# Reading a minibinder's interface, swap by swap

The target, an anti-sigma factor antagonist from Lentzea (possibly one domain of it): MRMSEHVPDVPDSVTATEVDGVPVVRVTGEVDEHTVEPIRSALTAQFDRHSPAIVLDLCATTFFGSTGLSVLVESQQRAENQDVVFAVVAPQRAVLRPMAVTGVDRVVHVHQTLPDALAAVRIQLVS

The starting design, an 83-residue minibinder: SELEEIEFEIMEDFNKIPEGLDKEERLRLFEEMREKFKDYLPDPRINRLFERFKEILENGDSEIELIFANIAAYEEMMREAAQ

The two are predicted to dock like this:
């Protein structure tokens, strides 16, 4: 009988960390109805902690379907209700095109890089 | 595909209709958009897309309601393209 000394700590598709005091939820891979609930749960956990800002980092996503778009709008609405700064990182067409086609990019702030998103968050927090 | 790209162009143009206009003005702009794409209207997917957008304009008037309705239309388009 062999005891495993290694247990995966974090699902491959969603991780949560902190960069310069700002919570960052990072998503890797496909975002669809089969993968979205861990993302929703991770974001909900940050909102439940009453963080003054939350960054959703999608730069490693390879597909972004309608359920992902719904999460973006729902998260922005919750952020507004809680007076939380919510920012999204996505340089790739796989995320930007669906946002533009649906108009989600008019209500959700999207940035090209994590440093850009963090800078924008800091500006909003002091204003 | 060419049809998928036309559908995306229609959605992008629909999203340019300003949210602050009253229903009559939005419907007028919708009809101008429909005329722009008239050569595609015989296609049942294109016709159905325009009918869905007309229903959204007639029934909904808030930005958030419009965006969720657009997400639903996008989902339907992507499902049909995969068939």
């Amino acid at each position: 009988m062999r005891m495993s000394e290694h247990v995966p700590d974090v699902p491959d598709s969603v991780t949560a960390t902190e960069v310069d005091g700002v919570p960052v939820v990072r998503v890797t891979g496909e975002v669809d109805e089969h993968t979205v609930e861990p993302i929703r749960s991770a974001l909900t956990a940050q909102f439940d902690r009453h963080s003054p800002a939350i960054v959703l980092d999608l730069c490693a996503t390879t597909f972004f379907g309608s359920t992902g778009l719904s999460v973006l709008v729902e998260s922005q609405q919750r952020a507004e209700n809680q007076d939380v700064v919510f920012a999204v990182v996505a340089p790739q067409r796989a995320v930007l095109r669906p946002m533009a086609v649906t108009g989600v990019d008019r209500v959700v702030h999207v940035h090209q890089t994590l440093p850009d998103a963090l800078a924008a968050v800091r500006i909003q927090l002091v204003s | 595909s060419e049809l998928e790209e036309i559908e995306f162009e229609i959605m992008e143009d629909f999203n340019k209709i300003p949210e602050g206009l009253d229903k009559e003005e939005r419907l007028r702009l919708f009809e101008e958009m429909r005329e722009k794409f008239k050569d595609y209207l015989p296609d049942p997917r294109i016709n159905r897309l325009f009918e869905r957008f007309k229903e959204i304009l007639e029934n909904g008037d808030s930005e958030i309601e419009l965006i969720f309705a657009n997400i639903a239309a996008y989902e339907e388009m992507m499902r049909e393209a995969a068939q």

The site is mostly helical. One stretch of the target runs from Ser66 through Leu69, Ser70, Val73 and Glu74 to Gln77. Another runs from Arg97 through Val101, Thr102 and the loop residue Gly103 to Val104, Arg106 and Val107. The binder's helix 1 lies against the second stretch, while its helix 4 spans both.

All structures and binding outcomes here are computed, with no experiments behind them. Each candidate is made from, and compared with, the best design so far, called the template. Swaps always refer to binder residues.

## 1. E75D

Would you classify E75D as affinity-enhancing, affinity-reducing or neutral in the model?

Prediction: Neutral.

Glu75, on binder helix 4, rests against the target's Ser66. Aspartate keeps the charge on a shorter side chain, holds that contact and adds a hydrogen bond to the serine. The bond brings no evident gain, perhaps because both partners could bond to water instead. The template keeps Glu75.

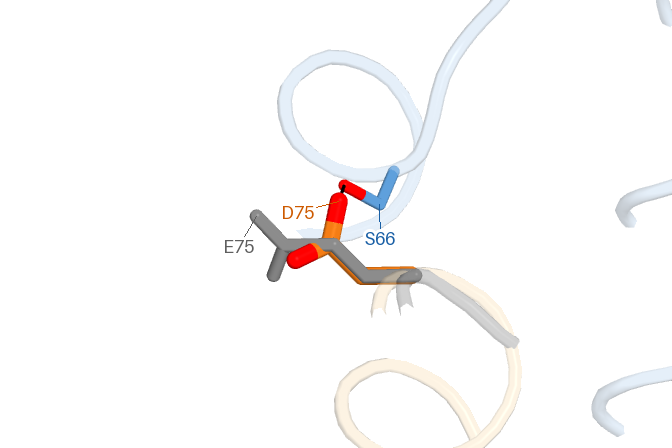
E75D beside target Ser66, with the old side chain in gray, the new one in orange and target residues in blue. These views use one predicted model apiece and draw its polar contacts as dashes; the text follows the consensus of the predictions, so the two can differ.

## 2. M11Q

Which bin does M11Q belong in: predicted stronger binder, weaker binder or no change?

Prediction: Weaker binder.

Met11, on binder helix 1, lies against the target's Val101. With glutamine there, the binder cannot be placed reliably, so its new contacts are unknown. Glutamine is similar in length but ends in a polar amide, probably a poor partner for a valine that offers only hydrocarbon. Met11 stays.

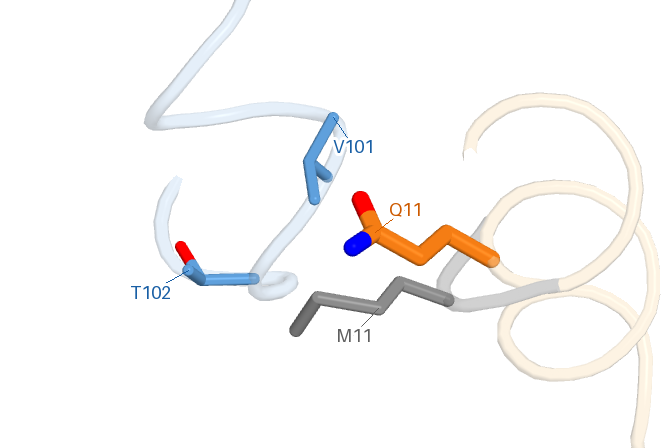
M11Q, laid onto the template's pose, with target Val101 and Thr102.

## 3. I67F

Pick the word for the modelled binding of I67F: stronger or weaker?

Prediction: Weaker, by a wide margin.

Ile67, on binder helix 4, fits against the target's Gly103 and Val104. The phenylalanine candidate yields no trustworthy arrangement of the two proteins. Both side chains are hydrophobic, so shape is the likelier problem: a broad, rigid ring may not fit where the helix passes close to the target. The swap is dropped.

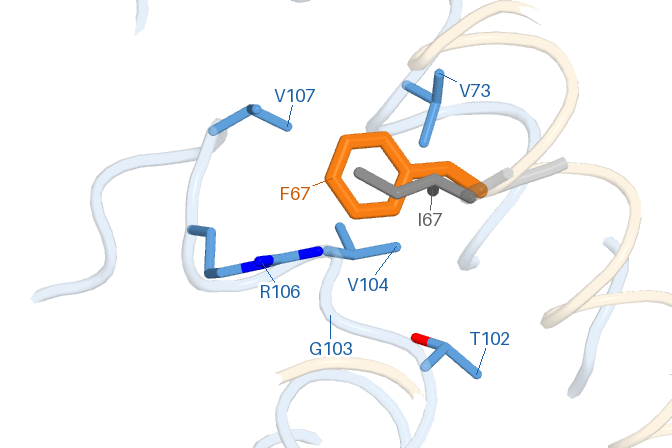
I67F among target residues including Val73, Gly103, Val104 and Val107.

## 4. N15A

Is N15A expected to undermine what the template already does well?

Prediction: No, it keeps pace.

Asn15, on binder helix 1, hydrogen-bonds to the backbone of the target's Val101 and touches Gly103. Alanine gives up both contacts but keeps the bond from its own backbone to target Arg106. Elsewhere, binder Phe68 loses touch with target Glu74. The asparagine side chain seems to contribute less than its contacts suggest, though with nothing gained it stays in the template.

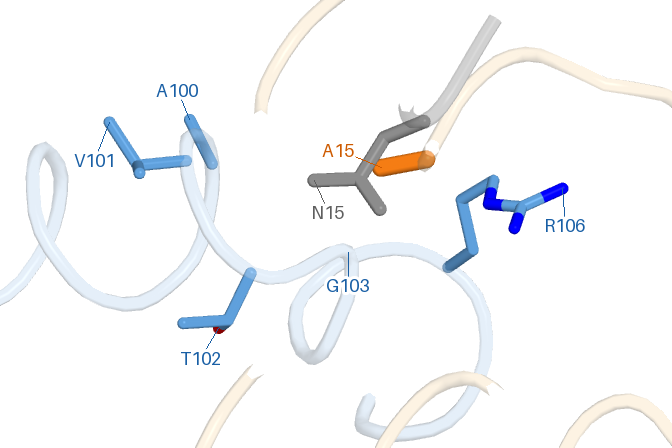
N15A near target Val101, Gly103 and Arg106.

## 5. F8M

Is F8M expected to increase the binder's affinity for the target?

Prediction: No; no change is expected.

Phe8, on binder helix 1, leans on the target's Arg97 and Val101, and methionine reaches the same residues. A flexible nonpolar chain apparently covers this surface as well as an aromatic ring does. The template is unchanged.

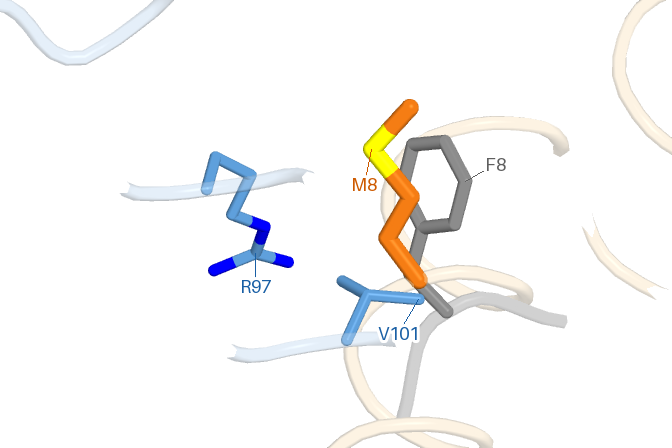
F8M with target Arg97 and Val101.

## 6. F53L

Might F53L be expected to bind the target more poorly?

Prediction: No; it should bind better.

Position 53 is on binder helix 3, and neither phenylalanine nor leucine makes lasting contact with the target. Its contacts therefore do not explain the gain. A smaller hydrophobic residue might let the binder's helices settle differently, but that is conjecture. This candidate becomes the template.

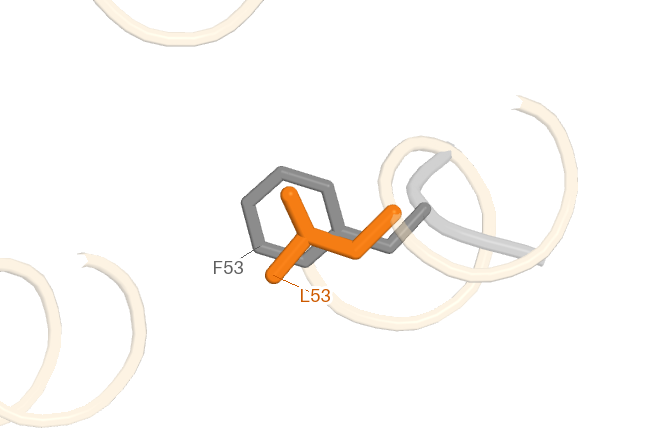
F53L, with no target residue near enough to be drawn.

## 7. E63L + I64S + N70S

Is E63L + I64S + N70S modelled as affinity-enhancing, affinity-reducing or neutral?

Prediction: Affinity-enhancing.

These swaps all lie on binder helix 4. In the template, Glu63 forms a salt bridge with the target's Arg106 and touches Val107. Leucine loses the bridge but keeps the valine contact, for which its nonpolar side chain is a natural match. Ile64 lies against target Val73 and Gln77, whereas serine hydrogen-bonds to Gln77 and leaves Val73.

At binder position 70, serine still touches target Thr102 but lacks asparagine's hydrogen bond to that residue's backbone. Binder Asn15 also picks up a contact with target Gly103. The gain cannot be assigned to any single swap, and all three enter the template.

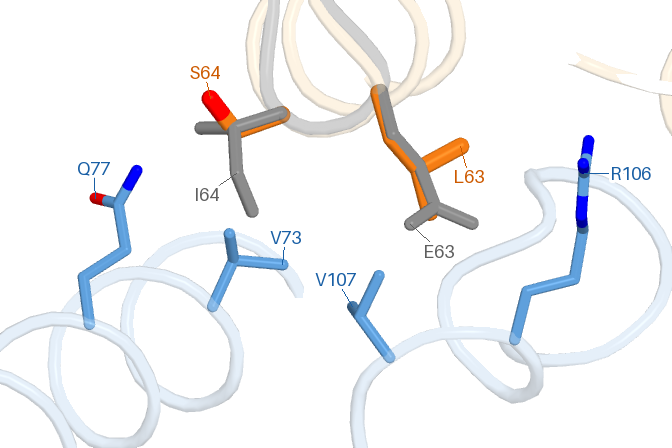
E63L and I64S with target Val73, Gln77, Arg106 and Val107.

## 8. E9Q

Sort E9Q by its predicted effect: stronger binder, weaker binder or no change?

Prediction: No change.

Glu9, on binder helix 1, has no persistent partner on the target. Glutamine removes the charge and only grazes target Arg97. This position seems too peripheral for its charge to matter much, and Glu9 remains.

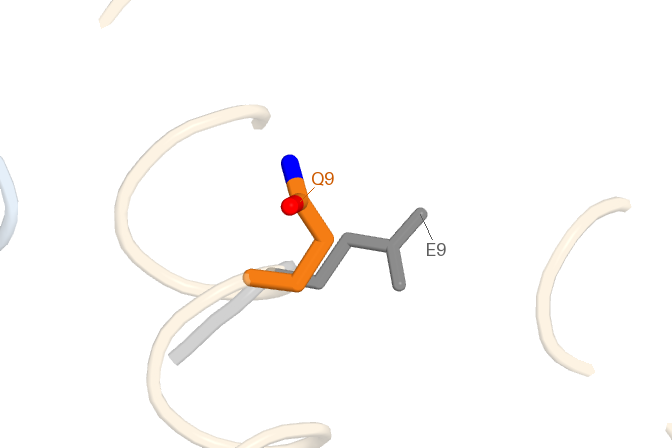
E9Q, with no target residue close enough to appear.

## 9. N15S + I67L + E75D

Which word suits the predicted binding of N15S + I67L + E75D: stronger or weaker?

Prediction: Neither; about equal.

On binder helix 1, Ser15 keeps the backbone bond to target Arg106 but loses asparagine's contacts with Val101, Thr102 and Gly103. Nearby, binder Glu12 gains a contact with target Ala100. On helix 4, Leu67 holds on to target Gly103 and Val104 and also reaches Val107, while Asp75 again hydrogen-bonds to target Ser66.

Gains and losses could be cancelling, but leucine, the same size as isoleucine, appears to be accommodated at position 67. None of these swaps is kept.

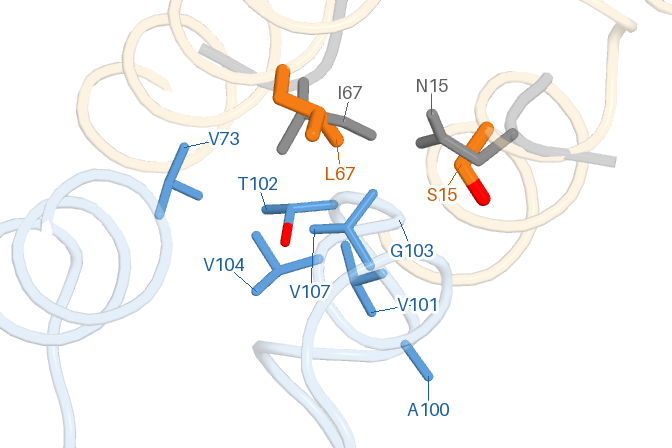
N15S and I67L with target residues including Val101, Gly103, Val104 and Val107.

## 10. I71Y + E75M + A82S

In the model, does I71Y + E75M + A82S undermine the template's hold on the target?

Prediction: Yes, it undermines it severely.

All three positions are on binder helix 4. Ile71 nestles among the target's Ser66, Leu69, Thr102 and Val104, Glu75 touches Ser66, and Ala82 has no regular target contact. After the swaps, no dependable binding position emerges.

Tyrosine is the main suspect, since it brings a large ring and a hydroxyl into a closely surrounded spot. It is not tested alone, however, so the other swaps may share the blame. The template stands.

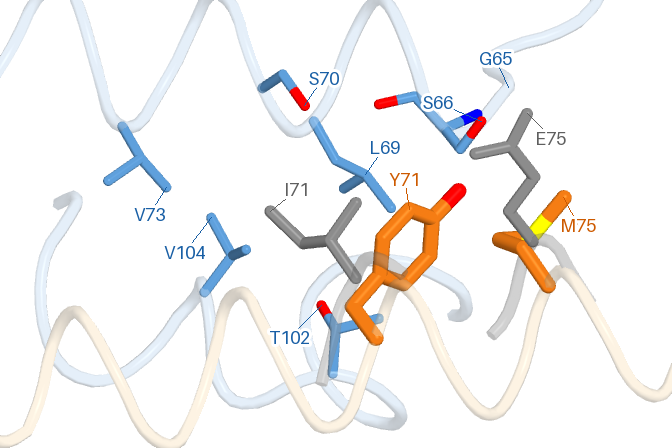
I71Y and E75M, laid onto the template's pose, with target residues including Ser66, Leu69, Thr102 and Val104.

## 11. N15A

Is N15A expected to raise affinity on the present template?

Prediction: No; affinity should hold steady.

Here the binder's Asn15 bonds to the backbone of target Val101 and touches both Thr102 and Gly103. Alanine again retains only its backbone bond to target Arg106, which needs no particular side chain. The same result on two templates strengthens the inference that this helix 1 side chain is dispensable. The swap is not adopted.

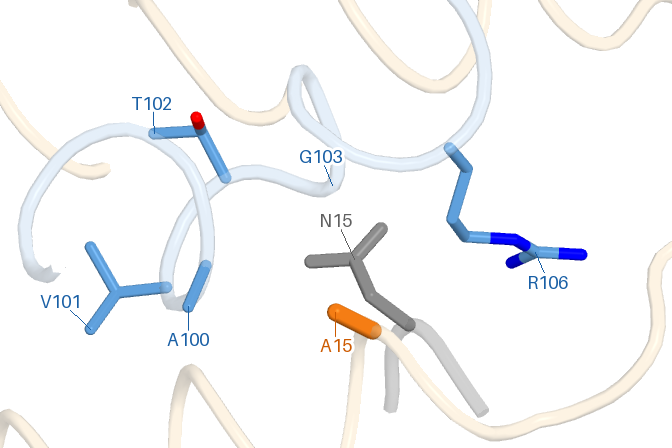
N15A with target residues including Val101, Thr102, Gly103 and Arg106.

## 12. G60Y

Would you expect poorer binding from G60Y?

Prediction: No; better binding is expected.

Gly60 sits in the binder loop before helix 4. Neither it nor the tyrosine stays in touch with the target, so contacts leave this gain unexplained. Replacing glycine generally restricts a backbone, which might steady the start of the helix. Tyr60 joins the template.

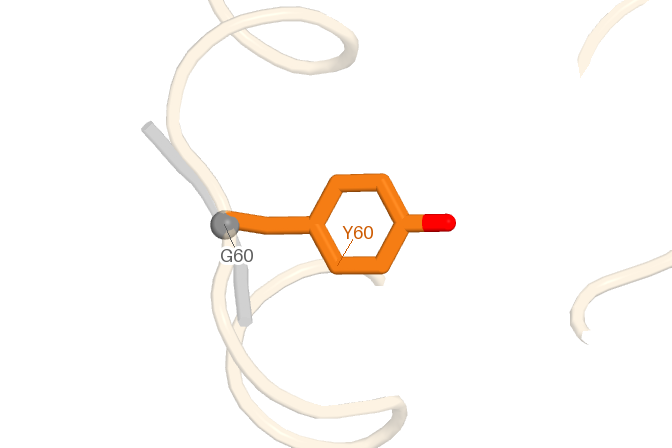
G60Y, with no target residue within drawing range.

## 13. Y74Q

How would you classify the predicted effect of Y74Q: affinity-enhancing, affinity-reducing or neutral?

Prediction: Strongly affinity-reducing.

Tyr74, on binder helix 4, spreads across the target's Leu69, Pro98, Val101 and Thr102. Glutamine still reaches Val101 and Thr102 but loses Leu69 and Pro98. The ring probably matters because it covers a broad, largely nonpolar patch joining both stretches of the site, which a slender polar side chain cannot do. Tyr74 stays.

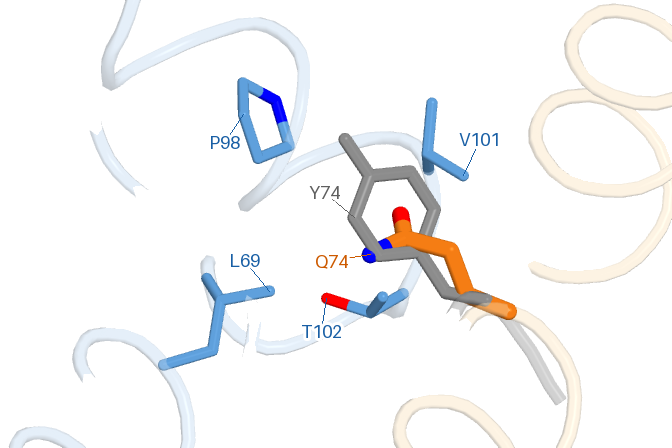
Y74Q with target Leu69, Pro98, Val101 and Thr102.

## 14. N15A + L29R + I67T

Where does the model put N15A + L29R + I67T: stronger binder, weaker binder or no change?

Prediction: No change.

Ala15, on binder helix 1, once more sheds the side-chain contacts and keeps the backbone bond to target Arg106. Position 29, on helix 2, stays clear of the target as either leucine or arginine. On helix 4, Thr67 keeps target Val104 and exchanges Gly103 for Val107.

Threonine branches close to the backbone as isoleucine does, and its methyl group can lie against valine, which may explain why it is tolerated. The template stays as it is.

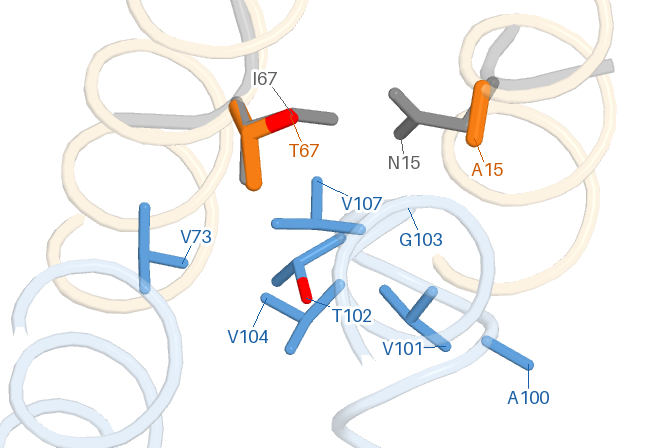
I67T and N15A with target residues including Val101, Gly103, Val104 and Val107.

## 15. E19N

Stronger or weaker: which describes the computed binding of E19N?

Prediction: Neither; it is about the same.

Glu19, in the binder loop after helix 1, only brushes the target's Arg106, and so does asparagine. Opposite charges can attract, but this pair seems too loosely engaged in this template for the loss to register. Glu19 is retained.

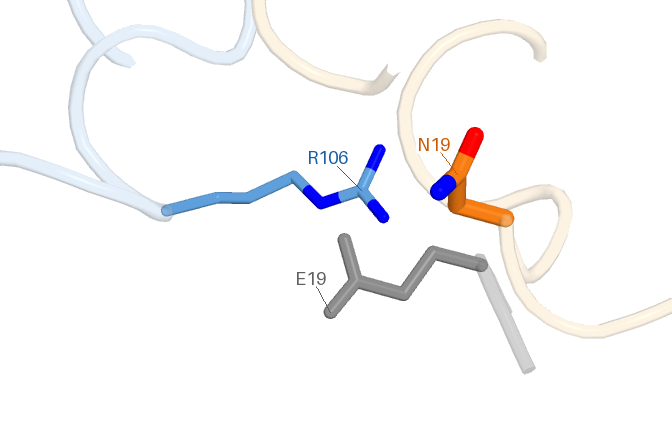
E19N near target Arg106.

## 16. E12D + I67W + F68N

Is E12D + I67W + F68N predicted to undermine the template's strengths?

Prediction: Yes, and by a great deal.

Glu12, on binder helix 1, forms a salt bridge with target Arg97 and touches Val101. On helix 4, Ile67 meets target Gly103 and Val104, while Phe68 covers target Ser70, Val73 and Glu74. Where the altered binder would sit is uncertain.

Each swap carries a risk: aspartate has less reach, asparagine offers little nonpolar surface, and tryptophan is even larger than the phenylalanine that fares badly at position 67. Their effects cannot be separated, and all are discarded.

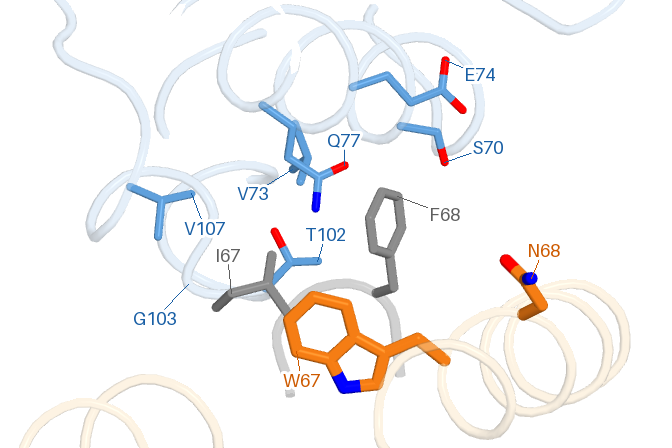
I67W and F68N, laid onto the template's pose, with target residues including Ser70, Val73, Glu74 and Gly103.

## 17. E5L + F8Y + L66Q

Should we expect higher affinity from E5L + F8Y + L66Q?

Prediction: No; little difference is expected.

On binder helix 1, Leu5 replaces glutamate's salt bridge to target Arg97 with a glancing contact, while Tyr8 meets Arg97 and Val101 as phenylalanine does. On helix 4, Gln66 gives up leucine's faint contact with target Arg106.

The bridge from position 5 seems expendable in this combination, possibly because binder Glu12 also pairs with Arg97. The template takes none of these swaps.

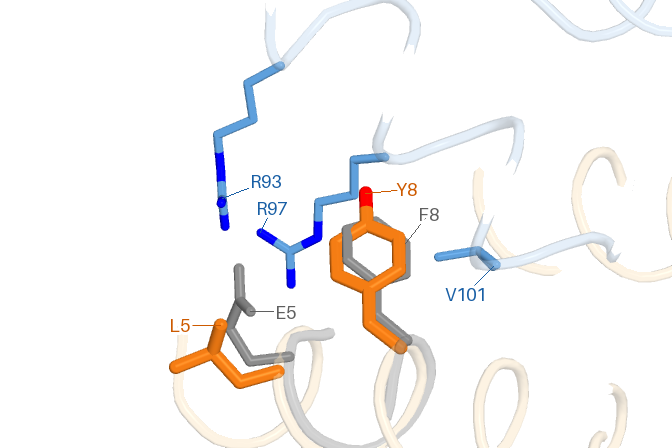
F8Y and E5L with target Arg93, Arg97 and Val101.

## 18. F8L + S64V + I67T

Might F8L + S64V + I67T be expected to bind more poorly?

Prediction: No; it should bind more strongly.

Leu8, on binder helix 1, keeps target Val101 but no longer reaches Arg97. On helix 4, Val64 rests against target Gln77 in place of serine's hydrogen bond, and Thr67 again trades target Gly103 for Val107 while keeping Val104. Elsewhere, binder Glu12 gains a contact with target Ala100, and binder Leu63 with target Arg106.

Smaller side chains at positions 8 and 67 may let the helices seat more closely. Still, I67T also appears in a neutral candidate, and no swap here is tested alone. All three are carried forward.

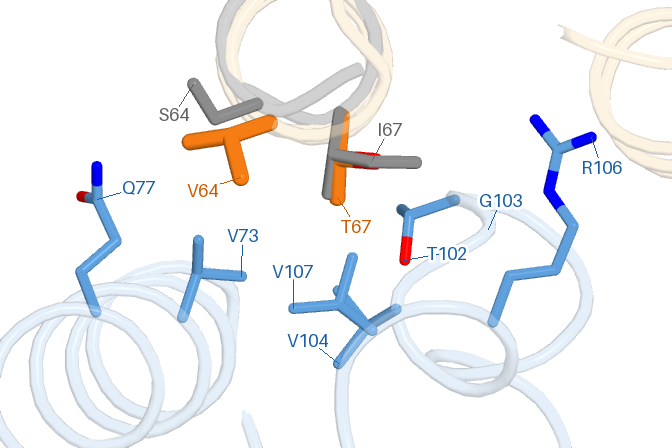
I67T and S64V with target residues including Gln77, Gly103, Val104 and Val107.

## The resulting design

The best design overall is candidate 18: SELEEIELEIMEDFNKIPEGLDKEERLRLFEEMREKFKDYLPDPRINRLFERLKEILENYDSLVELTFASIAAYEEMMREAAQ

Relative to the start, it carries F8L + F53L + G60Y + E63L + I64V + I67T + N70S. It is predicted to bind far better than the starting design, and its interface is modelled with confidence. In this model, the binder's loop also engages target Arg106, through a backbone hydrogen bond from Ile17 and a salt bridge from Glu19.

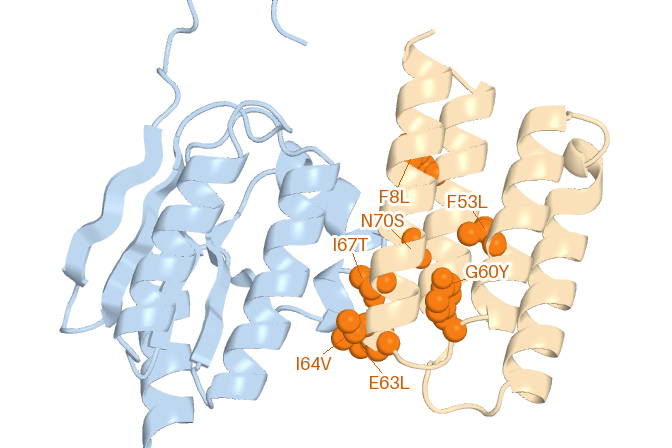
The final complex, with the target in pale blue, the binder in pale orange and side chains that differ from the start as orange spheres.

## What this target wants

The predictions favor nonpolar cover over the target's Leu69, Pro98, Val101, Thr102 and Val104. The clearest support is for an aromatic ring at binder position 74 and a hydrophobic side chain at 11, since glutamine alone at either is a setback. Binder Ile71, Phe68 and Glu12, the last paired with target Arg97, also look worth preserving, although they are changed only in combinations.

Facing target Val104, binder position 67 suits a compact side chain such as isoleucine, leucine or threonine. The favored design also sets Leu63 against target Arg106 and Val107, Val64 against target Gln77, and the binder's Ser70 against target Thr102. Binder position 8 accepts several largely nonpolar side chains beside target Val101, while positions 9, 15, 19 and 75 tolerate the modest changes tried. Binder Leu53 and Tyr60 are each favored without a steady target contact, so positions outside the interface deserve attention too.

The predictions argue against large rings at binder position 67, and probably at 71, and against replacing the nonpolar cover at 11 and 74 with polar amides. They also caution against judging a swap by its hydrogen bonds or salt bridges, whose gain or loss here often leaves modelled binding about where it was.